Designing a minibinder against a Novosphingopyxis ACT domain protein

The target was an ACT domain-containing protein from Novosphingopyxis, or possibly one domain of it. Its binding site comprised an exposed beta strand, a neighbouring helix and nearby loops.

Target sequence: MSIQNIRIEFAFAEGALRRLLGVIEARGWAIHSMQMGSDGDRSIMTLSLGPRDGTRKIETLIRQVSRVYGVISAQHIDGATSFIREIPRAAAG

Starting minibinder, 85 residues: GEVELEILLEEYDKENLKRFKEAYKVLKEQLPKAFGGTVVKVPVKVKVRRISENVLTLQFSLKLITDDGSELTVSFQFKVRKPKQ

Predicted starting complex, target first:
């Protein structure tokens, strides 16, 4: 089971977080870690995911998440270790 | 606790406080379902940090332990602002 990282920028309107978590659950991905920063209605969430079954593809999840109401962008982060670490704390901004 | 946090924050913009409360509720109610297991332990720690005269950060962290022994860590940060006078 390989860990995949994704970054989602979304408008945190009522129900947005619930919808995003619902999609991830319904598509068979296990969450290994989650970080989110929120300022007003703008939120950035980073997730480390593992597929529950070996046939699932992260690109499919990215497309499905991108269709959720309120999502501004969703990105698969490849080999991206320092990119996530280099994002400043949302608390600073 | 929760009442003390609300009293501390009553001077701040309540919209992001509502989002903070919603996120907390969604995580407690929905994360166990998203993992497909029974959550055994949910320790929650909330921190308040002042960034500037009019801006605070609310941070909370959870550790979920599923019935198969897996651990999940969650970290959330919400920025709340005083209205400027």
């Amino acid at each position: 089971m390989s860990i995949q990282n994704i970054r989602i920028e979304f408008a945190f309107a009522e129900g947005a977080l619930r919808r995003l978590l619902g999609v991830i659950e319904a598509r068979g991905w296990a969450i290994h870690s989650m970080q989110m920063g929120s300022d007003g209605d703008r939120s950035i969430m980073t997730l480390s995911l593992g597929p529950r079954d070996g046939t699932r593809k992260i690109e499919t999840l990215i497309r499905q998440v991108s269709r959720v109401y309120g999502v501004i962008s969703a990105q698969h982060i490849d080999g991206a270790t320092s990119f996530i670490r280099e994002i400043p704390r949302a608390a600073a901004g | 606790g929760e009442v003390e946090l609300e009293i501390l924050l009553e001077e701040y913009d309540k919209e992001n406080l509502k989002r903070f409360k919603e996120a907390y509720k969604v995580l407690k109610e929905q994360l166990p379902k998203a993992f497909g297991g029974t959550v055994v332990k949910v320790p929650v720690k909330v921190k308040v940090r002042r960034i500037s005269e009019n801006v605070l950060t609310l941070q909370f962290s959870l550790k979920l332990i599923t019935d198969d022994g897996s651990e999940l860590t969650v970290s959330f940060q919400f920025k709340v602002r005083k209205p400027k006078q």

All structures and outcomes here came from model predictions, not from experiments.

At the start, the binder's third strand paired with the target's backbone at Met34, Met36 and Ser38, while its second helix lay across target Phe12, Leu17, Arg18 and Leu21. Each round made replacements in the baseline, the best design up to that point. Residues below belong to the binder unless marked as the target's.

1. Gln30Phe replaced a helix residue that touched target Arg18 and Leu21 and hydrogen-bonded to that arginine's backbone. Phe76Leu shrank a strand residue resting on target Leu17, Met34 and Met36. By the model, the variant was more likely to bind, and it became the baseline. Phe30 covered target Arg18, Leu21 and Gly22, while Leu76 kept only target Met36. A ring lying over the small glycine may have outweighed losing the hydrogen bond and Glu29's salt bridge to target Arg18, though neither replacement was tested alone.

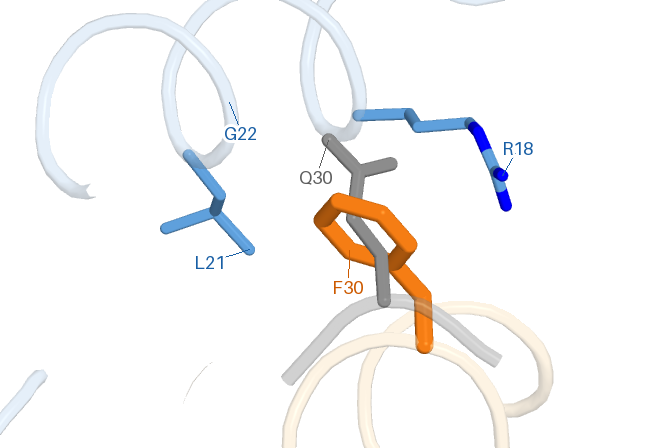
Gln30Phe beside target Arg18, Leu21 and Gly22, with the old side chain gray, the new one orange and target residues blue. Only one of the repeated predictions is pictured each time, with dashes for its possible hydrogen bonds; the text follows the consensus of the predictions, so the two can differ.

2. Ala23Leu and Leu27Pro changed helix residues that touched target Phe12 and Met34, respectively. The pair was expected to hurt badly and was dropped. The model could no longer place the binder with confidence. Proline, which lacks a backbone NH, probably disrupted the helix, and leucine may have crowded the space alanine had occupied.

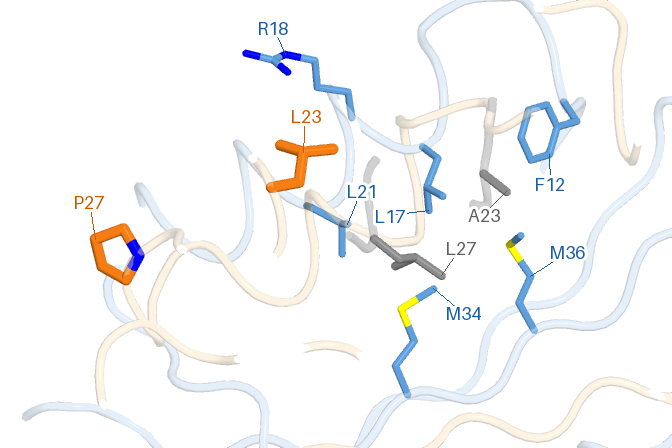
Ala23Leu and Leu27Pro laid onto the earlier pose, near target Phe12, Leu17, Met34 and Met36.

3. Arg19Tyr replaced a helix residue that hydrogen-bonded to the backbone of target Phe12 and lay against target Phe12, Gly40 and Asp41. Ser75Met altered a strand residue paired with target Met34 and Met36. Predicted binding became less likely, so the baseline stood. Tyr19 touched only target Phe12, while Met75 kept the pairing and reached target Gln35. Other contacts shifted both ways. A flexible, positive arginine may have suited these loops, with their aspartate, better than a ring.

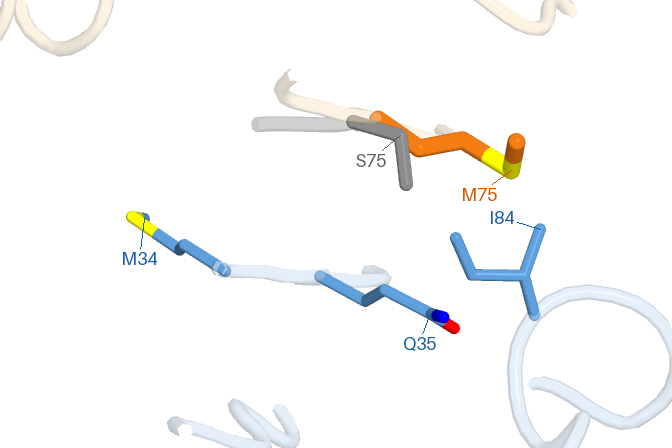
Ser75Met with target Met34, Gln35 and Ile84.

4. Arg19Tyr, at the target's loops, came with Ala34Leu, where alanine grazed target Glu25, and Thr73Ile, where the backbone paired with target His32 and Met34. This variant was far less likely to bind, by the model, and was discarded. Tyr19 kept the loop packing without the hydrogen bond, and Leu34 reached target Leu21, Glu25, Ile31 and Arg52. However, Ile73 lost its pairing, Phe35 left target Glu25 and Ile31, and Phe78 left target Phe12. Leucine may have competed for Phe35's place.

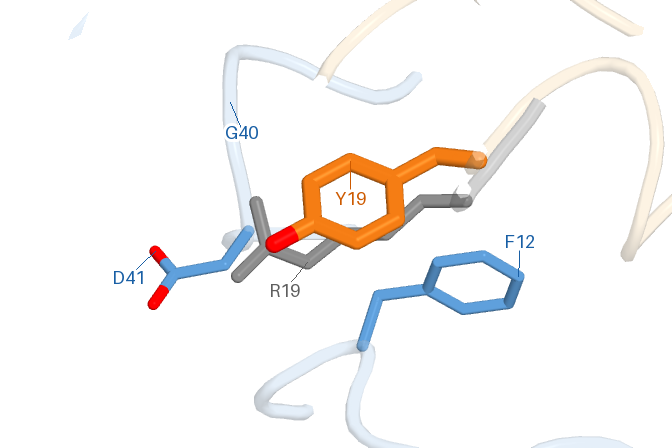
Arg19Tyr with target Phe12, Gly40 and Asp41.

5. Arg19Phe changed the same loop-binding arginine, and Glu71His a strand residue that brushed target His32. Together they were expected to hurt greatly, and neither was kept. Phe19 settled against target Phe12, Met36 and Ser43, while His71 found no stable partner. Phe30, Phe35 and Thr73 also lost contacts, suggesting that the new ring had shifted how the binder sat.

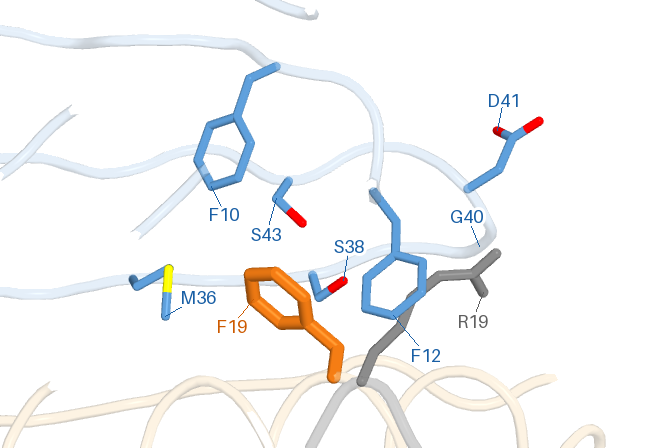
Arg19Phe among target residues including Phe12, Met36, Asp41 and Ser43.

6. Glu22Lys reversed the charge of a helix residue that touched target Phe12 and Glu14 and hydrogen-bonded to the backbone of target Gly15. Phe35Arg replaced a ring resting on target Ile24, Glu25 and Ile31, and Glu71Leu changed the glancing contact with target His32. The model rated binding far less likely and gave no reliable placement, so the baseline stayed. Putting a charge against the target's isoleucines was a plausible cause, although Lys22 could also have contributed.

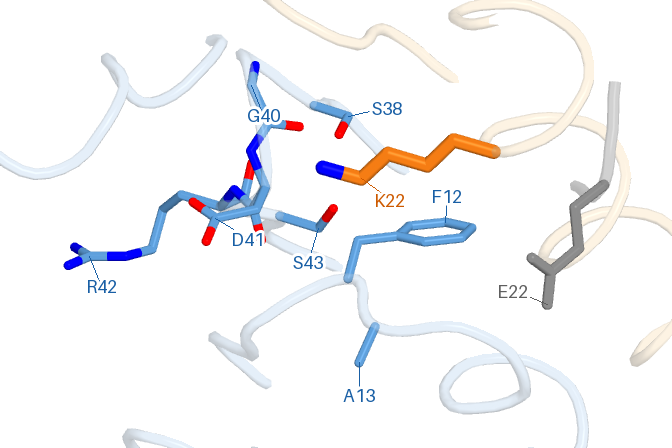
Glu22Lys laid onto the earlier pose, near target Phe12, Ala13, Asp41 and Arg42.

7. Phe30Tyr added a hydroxyl to the ring on target Arg18, Leu21 and Gly22, while Phe78Leu replaced the strand's ring on target Phe12, Met36 and Ser38. Expected to hurt severely, both were set aside. Tyr30 only skimmed target Gly22 and Glu25, and Leu78 barely reached target Ser38. The hydroxyl may have been hard to bury, and leucine was probably too small to fill the other site.

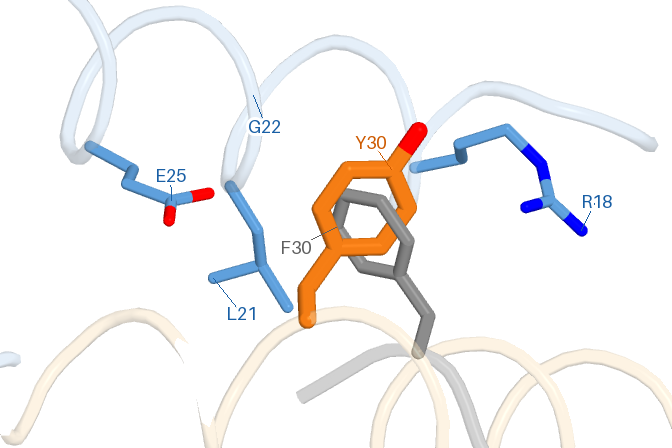
Phe30Tyr with target Arg18, Leu21, Gly22 and Glu25.

8. Ala34Pro and Glu71Gln changed residues in light contact with target Glu25 and His32, respectively. The result was less likely to bind, by the model, and was not adopted. Pro34 made no lasting contact, Gln71 still brushed target His32, and Glu29 regained its salt bridge to target Arg18. The contacts explained little, but proline may have strained the helix.

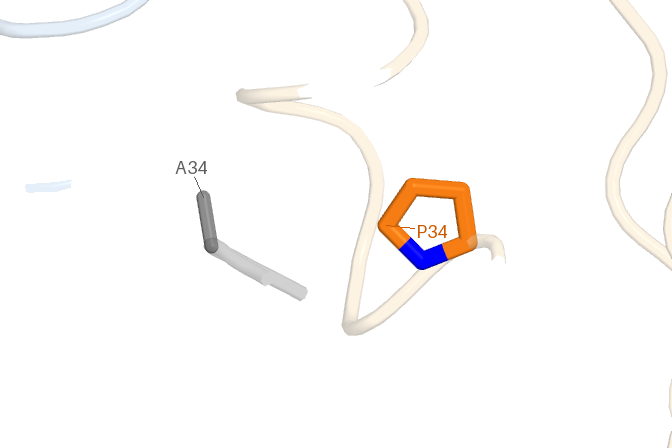
Ala34Pro, with the old binder laid onto the new pose and no target residue close enough to draw.

9. Glu22Arg replaced the glutamate at target Phe12, Glu14 and Gly15, and Phe30Ala removed the ring from target Arg18, Leu21 and Gly22. The combination was expected to hurt and was rejected. Arg22 kept only target Phe12, and Ala30 only target Leu21, which Leu31 now also touched. Phe78 lost target Phe12, and Thr73 its bond to target His32. Thinner helix packing and a looser hold on the loop could each have mattered.

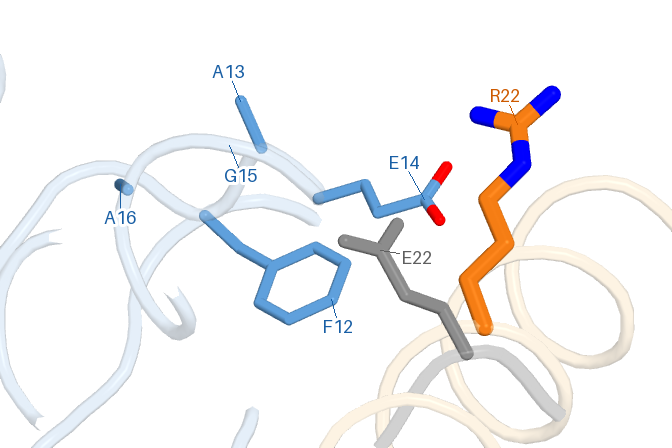
Glu22Arg beside target Phe12, Ala13, Glu14, Gly15 and Ala16.

10. Phe35Leu replaced the ring on target Ile24, Glu25 and Ile31, and Phe78Arg the ring on target Phe12, Met36 and Ser38. Binding became much less likely in the model, leaving the baseline in place. No dependable bound arrangement emerged. Removing both rings while introducing a charge at a largely nonpolar patch probably cost too much hydrophobic packing.

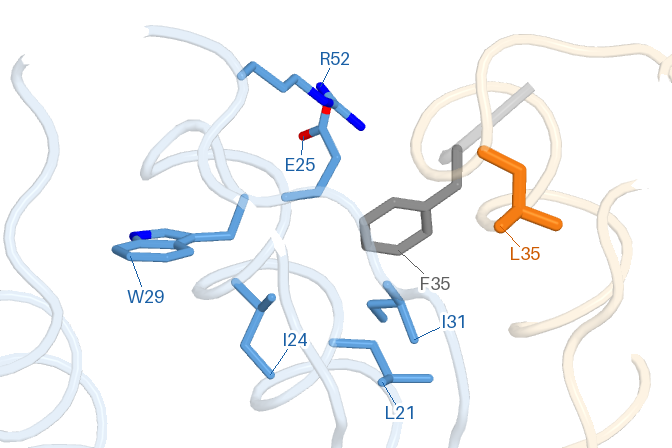
Phe35Leu laid onto the earlier pose, near target Leu21, Ile24, Glu25 and Ile31.

11. In the third strand, Leu72Ile changed a residue touching target Ile31, and Gln77Ser one paired with target Met36 and Ser38. These replacements were expected to help, and both entered the baseline. Ile72 and Ser77 preserved those interactions, so the contacts did not explain the gain. Isoleucine's preference for beta strands was one possible contributor.

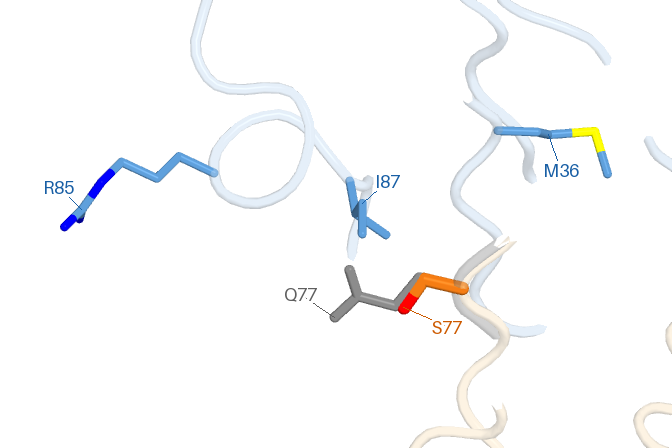
Gln77Ser with target Met36, Arg85 and Ile87.

12. Arg19Met and Glu22Asp changed the residues hydrogen-bonded to the target's backbone at Phe12 and Gly15, while Ala34Ser changed the alanine grazing target Glu25. By the model, this design was less likely to bind, and it went no further. Met19 touched only target Phe12, Asp22 barely met that loop, and Ser34 sat much as alanine had. Aspartate was probably too short, and methionine lacked arginine's charged tip for target Asp41.

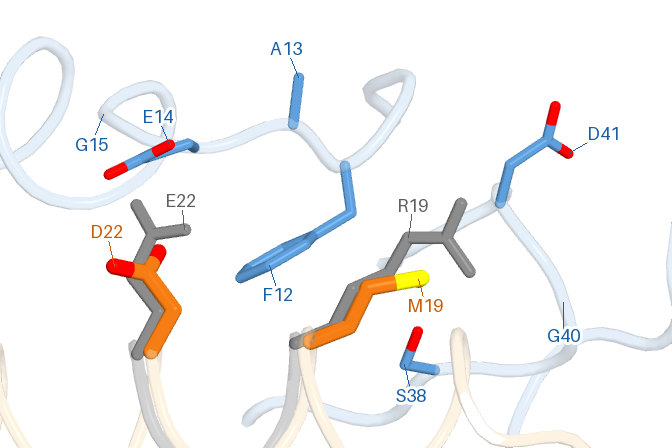
Glu22Asp and Arg19Met near target Phe12, Glu14, Gly15 and Asp41.

13. Gln59Tyr altered a second-strand residue with no stable target contact, and Phe78Ala removed the ring from target Phe12, Met36 and Ser38. The expected effect was to hurt, so neither was retained. Tyr59 also lacked a steady partner, and Ala78 only brushed target Ser38. The vacated hydrophobic patch seemed the likelier cause, despite closer packing of Ala34 against target Glu25.

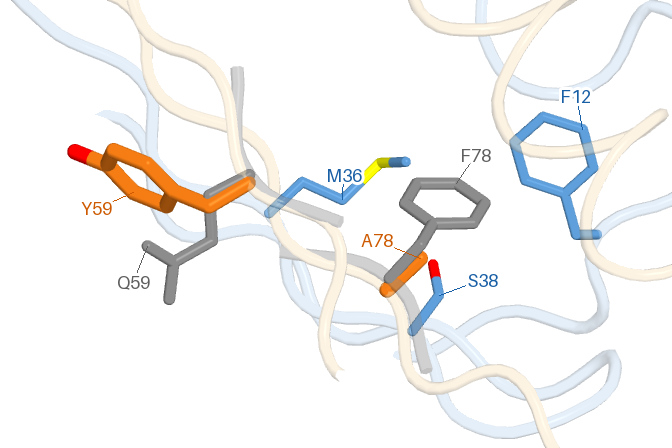
Phe78Ala and Gln59Tyr, shown with target Phe12, Met36 and Ser38.

14. Lys14Gln in the second helix, Gln59Tyr in the second strand and Lys82Arg in a loop all changed residues without lasting target contacts. The model found this variant more likely to bind, making it the baseline. None of the new side chains engaged the target steadily, so the contacts left the gain unexplained. Tyr59's presence here did further implicate Phe78Ala in the previous round.

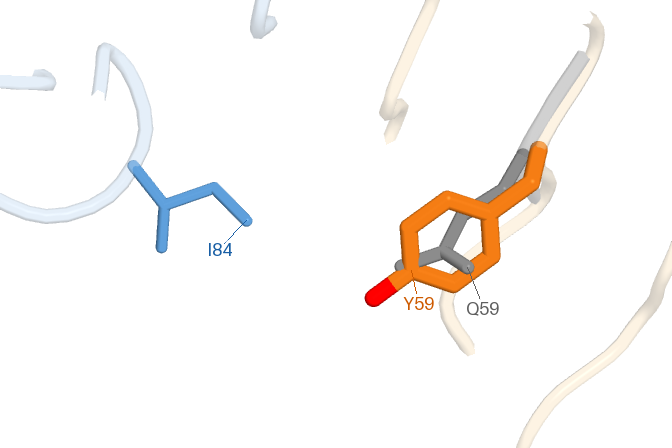
Gln59Tyr with target Ile84.

15. Lys45Arg changed a first-strand residue with no steady partner on the target, and Ser75Asn a residue paired with target Met34 and Met36. They were expected to hurt and were left out. Arg45 remained unengaged and Asn75 kept the pairing, but Phe30 lost target Arg18 and Phe35 lost target Ile24. Asparagine, a poor strand former, may have subtly altered the fit.

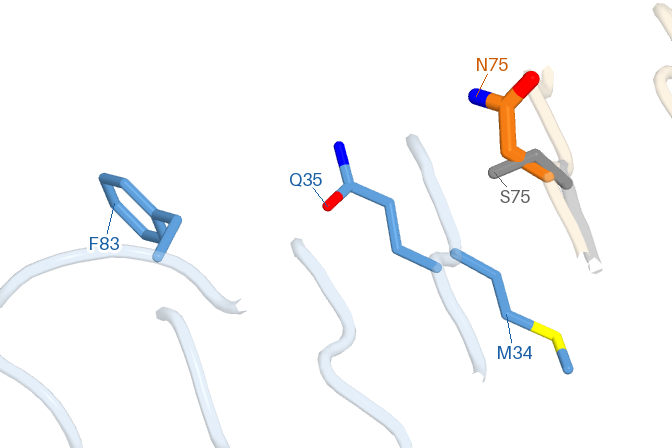
Ser75Asn with target Met34, Gln35 and Phe83.

16. In the second helix, Ala23Ser changed the alanine against target Phe12, and Lys33Arg a residue with no stable contact. The variant was about as likely to bind, by the model, and the baseline was unchanged. Ser23 lightly touched target Phe12, Leu17 and Met36, and Arg33 sat near the like charge of target Arg18. Arg19 lost its hydrogen bond to target Phe12, suggesting that this bond alone was not decisive.

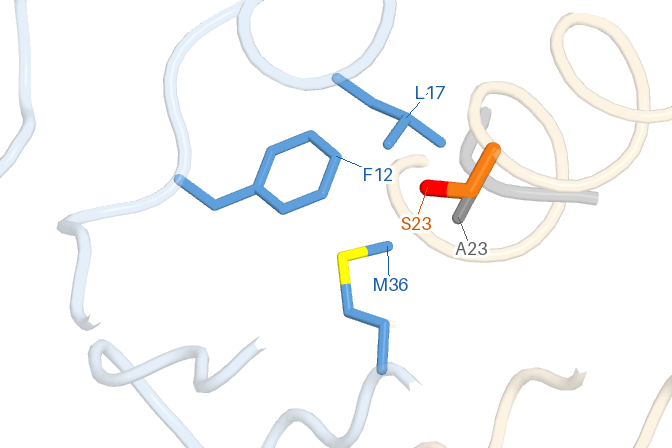
Ala23Ser with target Phe12, Leu17 and Met36.

17. Ala23Ser, at the contact with target Phe12, was combined with Lys45Arg, outside the interface. The pair was expected neither to help nor to hurt and was not carried forward. Ser23 made the same light contacts, Arg45 made no steady ones, and Arg19 again lost its bond. Serine was apparently small enough to fit, and the tolerance of Arg45 pointed toward Ser75Asn as the liability in round 15.

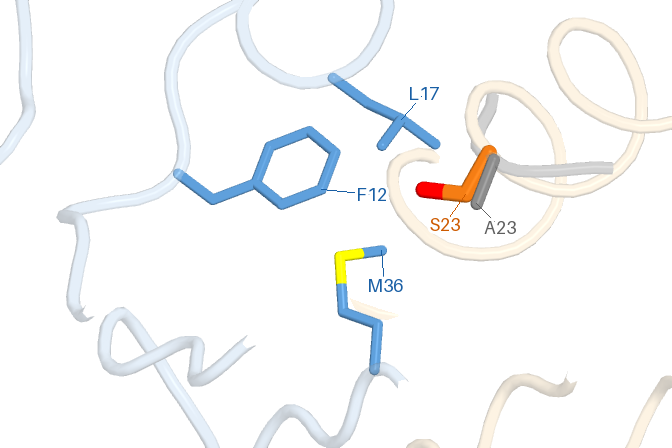
Ala23Ser beside target Phe12, Leu17 and Met36.

18. Thr73Leu changed a strand residue paired with target His32 and Met34, while Phe78Ala took the ring off target Phe12, Met36 and Ser38. Modelled binding was less likely, and the baseline held. Leu73 kept its pairing, but Ala78 scarcely reached target Ser38. Lys79 gained target Ile87, and Arg19 lost its bond to target Phe12. As in round 13, the missing ring was the probable cause.

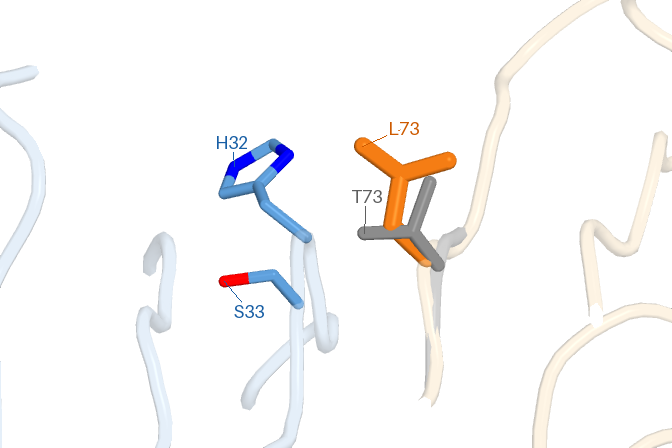
Thr73Leu with target His32 and Ser33.

The best design came from round 14 and carried Lys14Gln, Gln30Phe, Gln59Tyr, Leu72Ile, Phe76Leu, Gln77Ser and Lys82Arg. By the model, it was far more likely to bind than the start, and its interface was predicted with confidence.

Final sequence: GEVELEILLEEYDQENLKRFKEAYKVLKEFLPKAFGGTVVKVPVKVKVRRISENVLTLYFSLKLITDDGSEITVSLSFKVRRPKQ

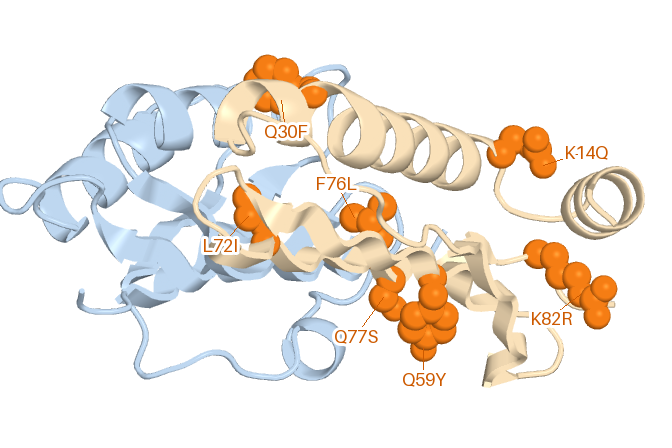
The whole final complex, with the target pale blue, the binder pale orange and side chains that differ from the start as orange spheres.

The predictions favored a binder strand whose backbone at positions 73, 75, 77 and 79 paired with target His32, Met34, Met36 and Ser38, with small threonine or serine side chains at 73, 75 and 77. Nonpolar Ile72, Val74 and Leu76 covered target Ile31, Met34 and Met36, and Arg81 formed a salt bridge with target Asp39.

They also favored phenylalanine at 30 and 35, against the target's helix, and at 78, against target Phe12 and Met36. A small residue at 23 and nonpolar Val26 and Leu27 completed the packing, while the long, charged Arg19 and Glu22 held the target's loops. Because replacements always came in groups, individual preferences remained inferences. On that basis, the changes to avoid were proline in the second helix, smaller or more polar substitutes for those phenylalanines, and replacement of Arg19, Glu22 or Ser75.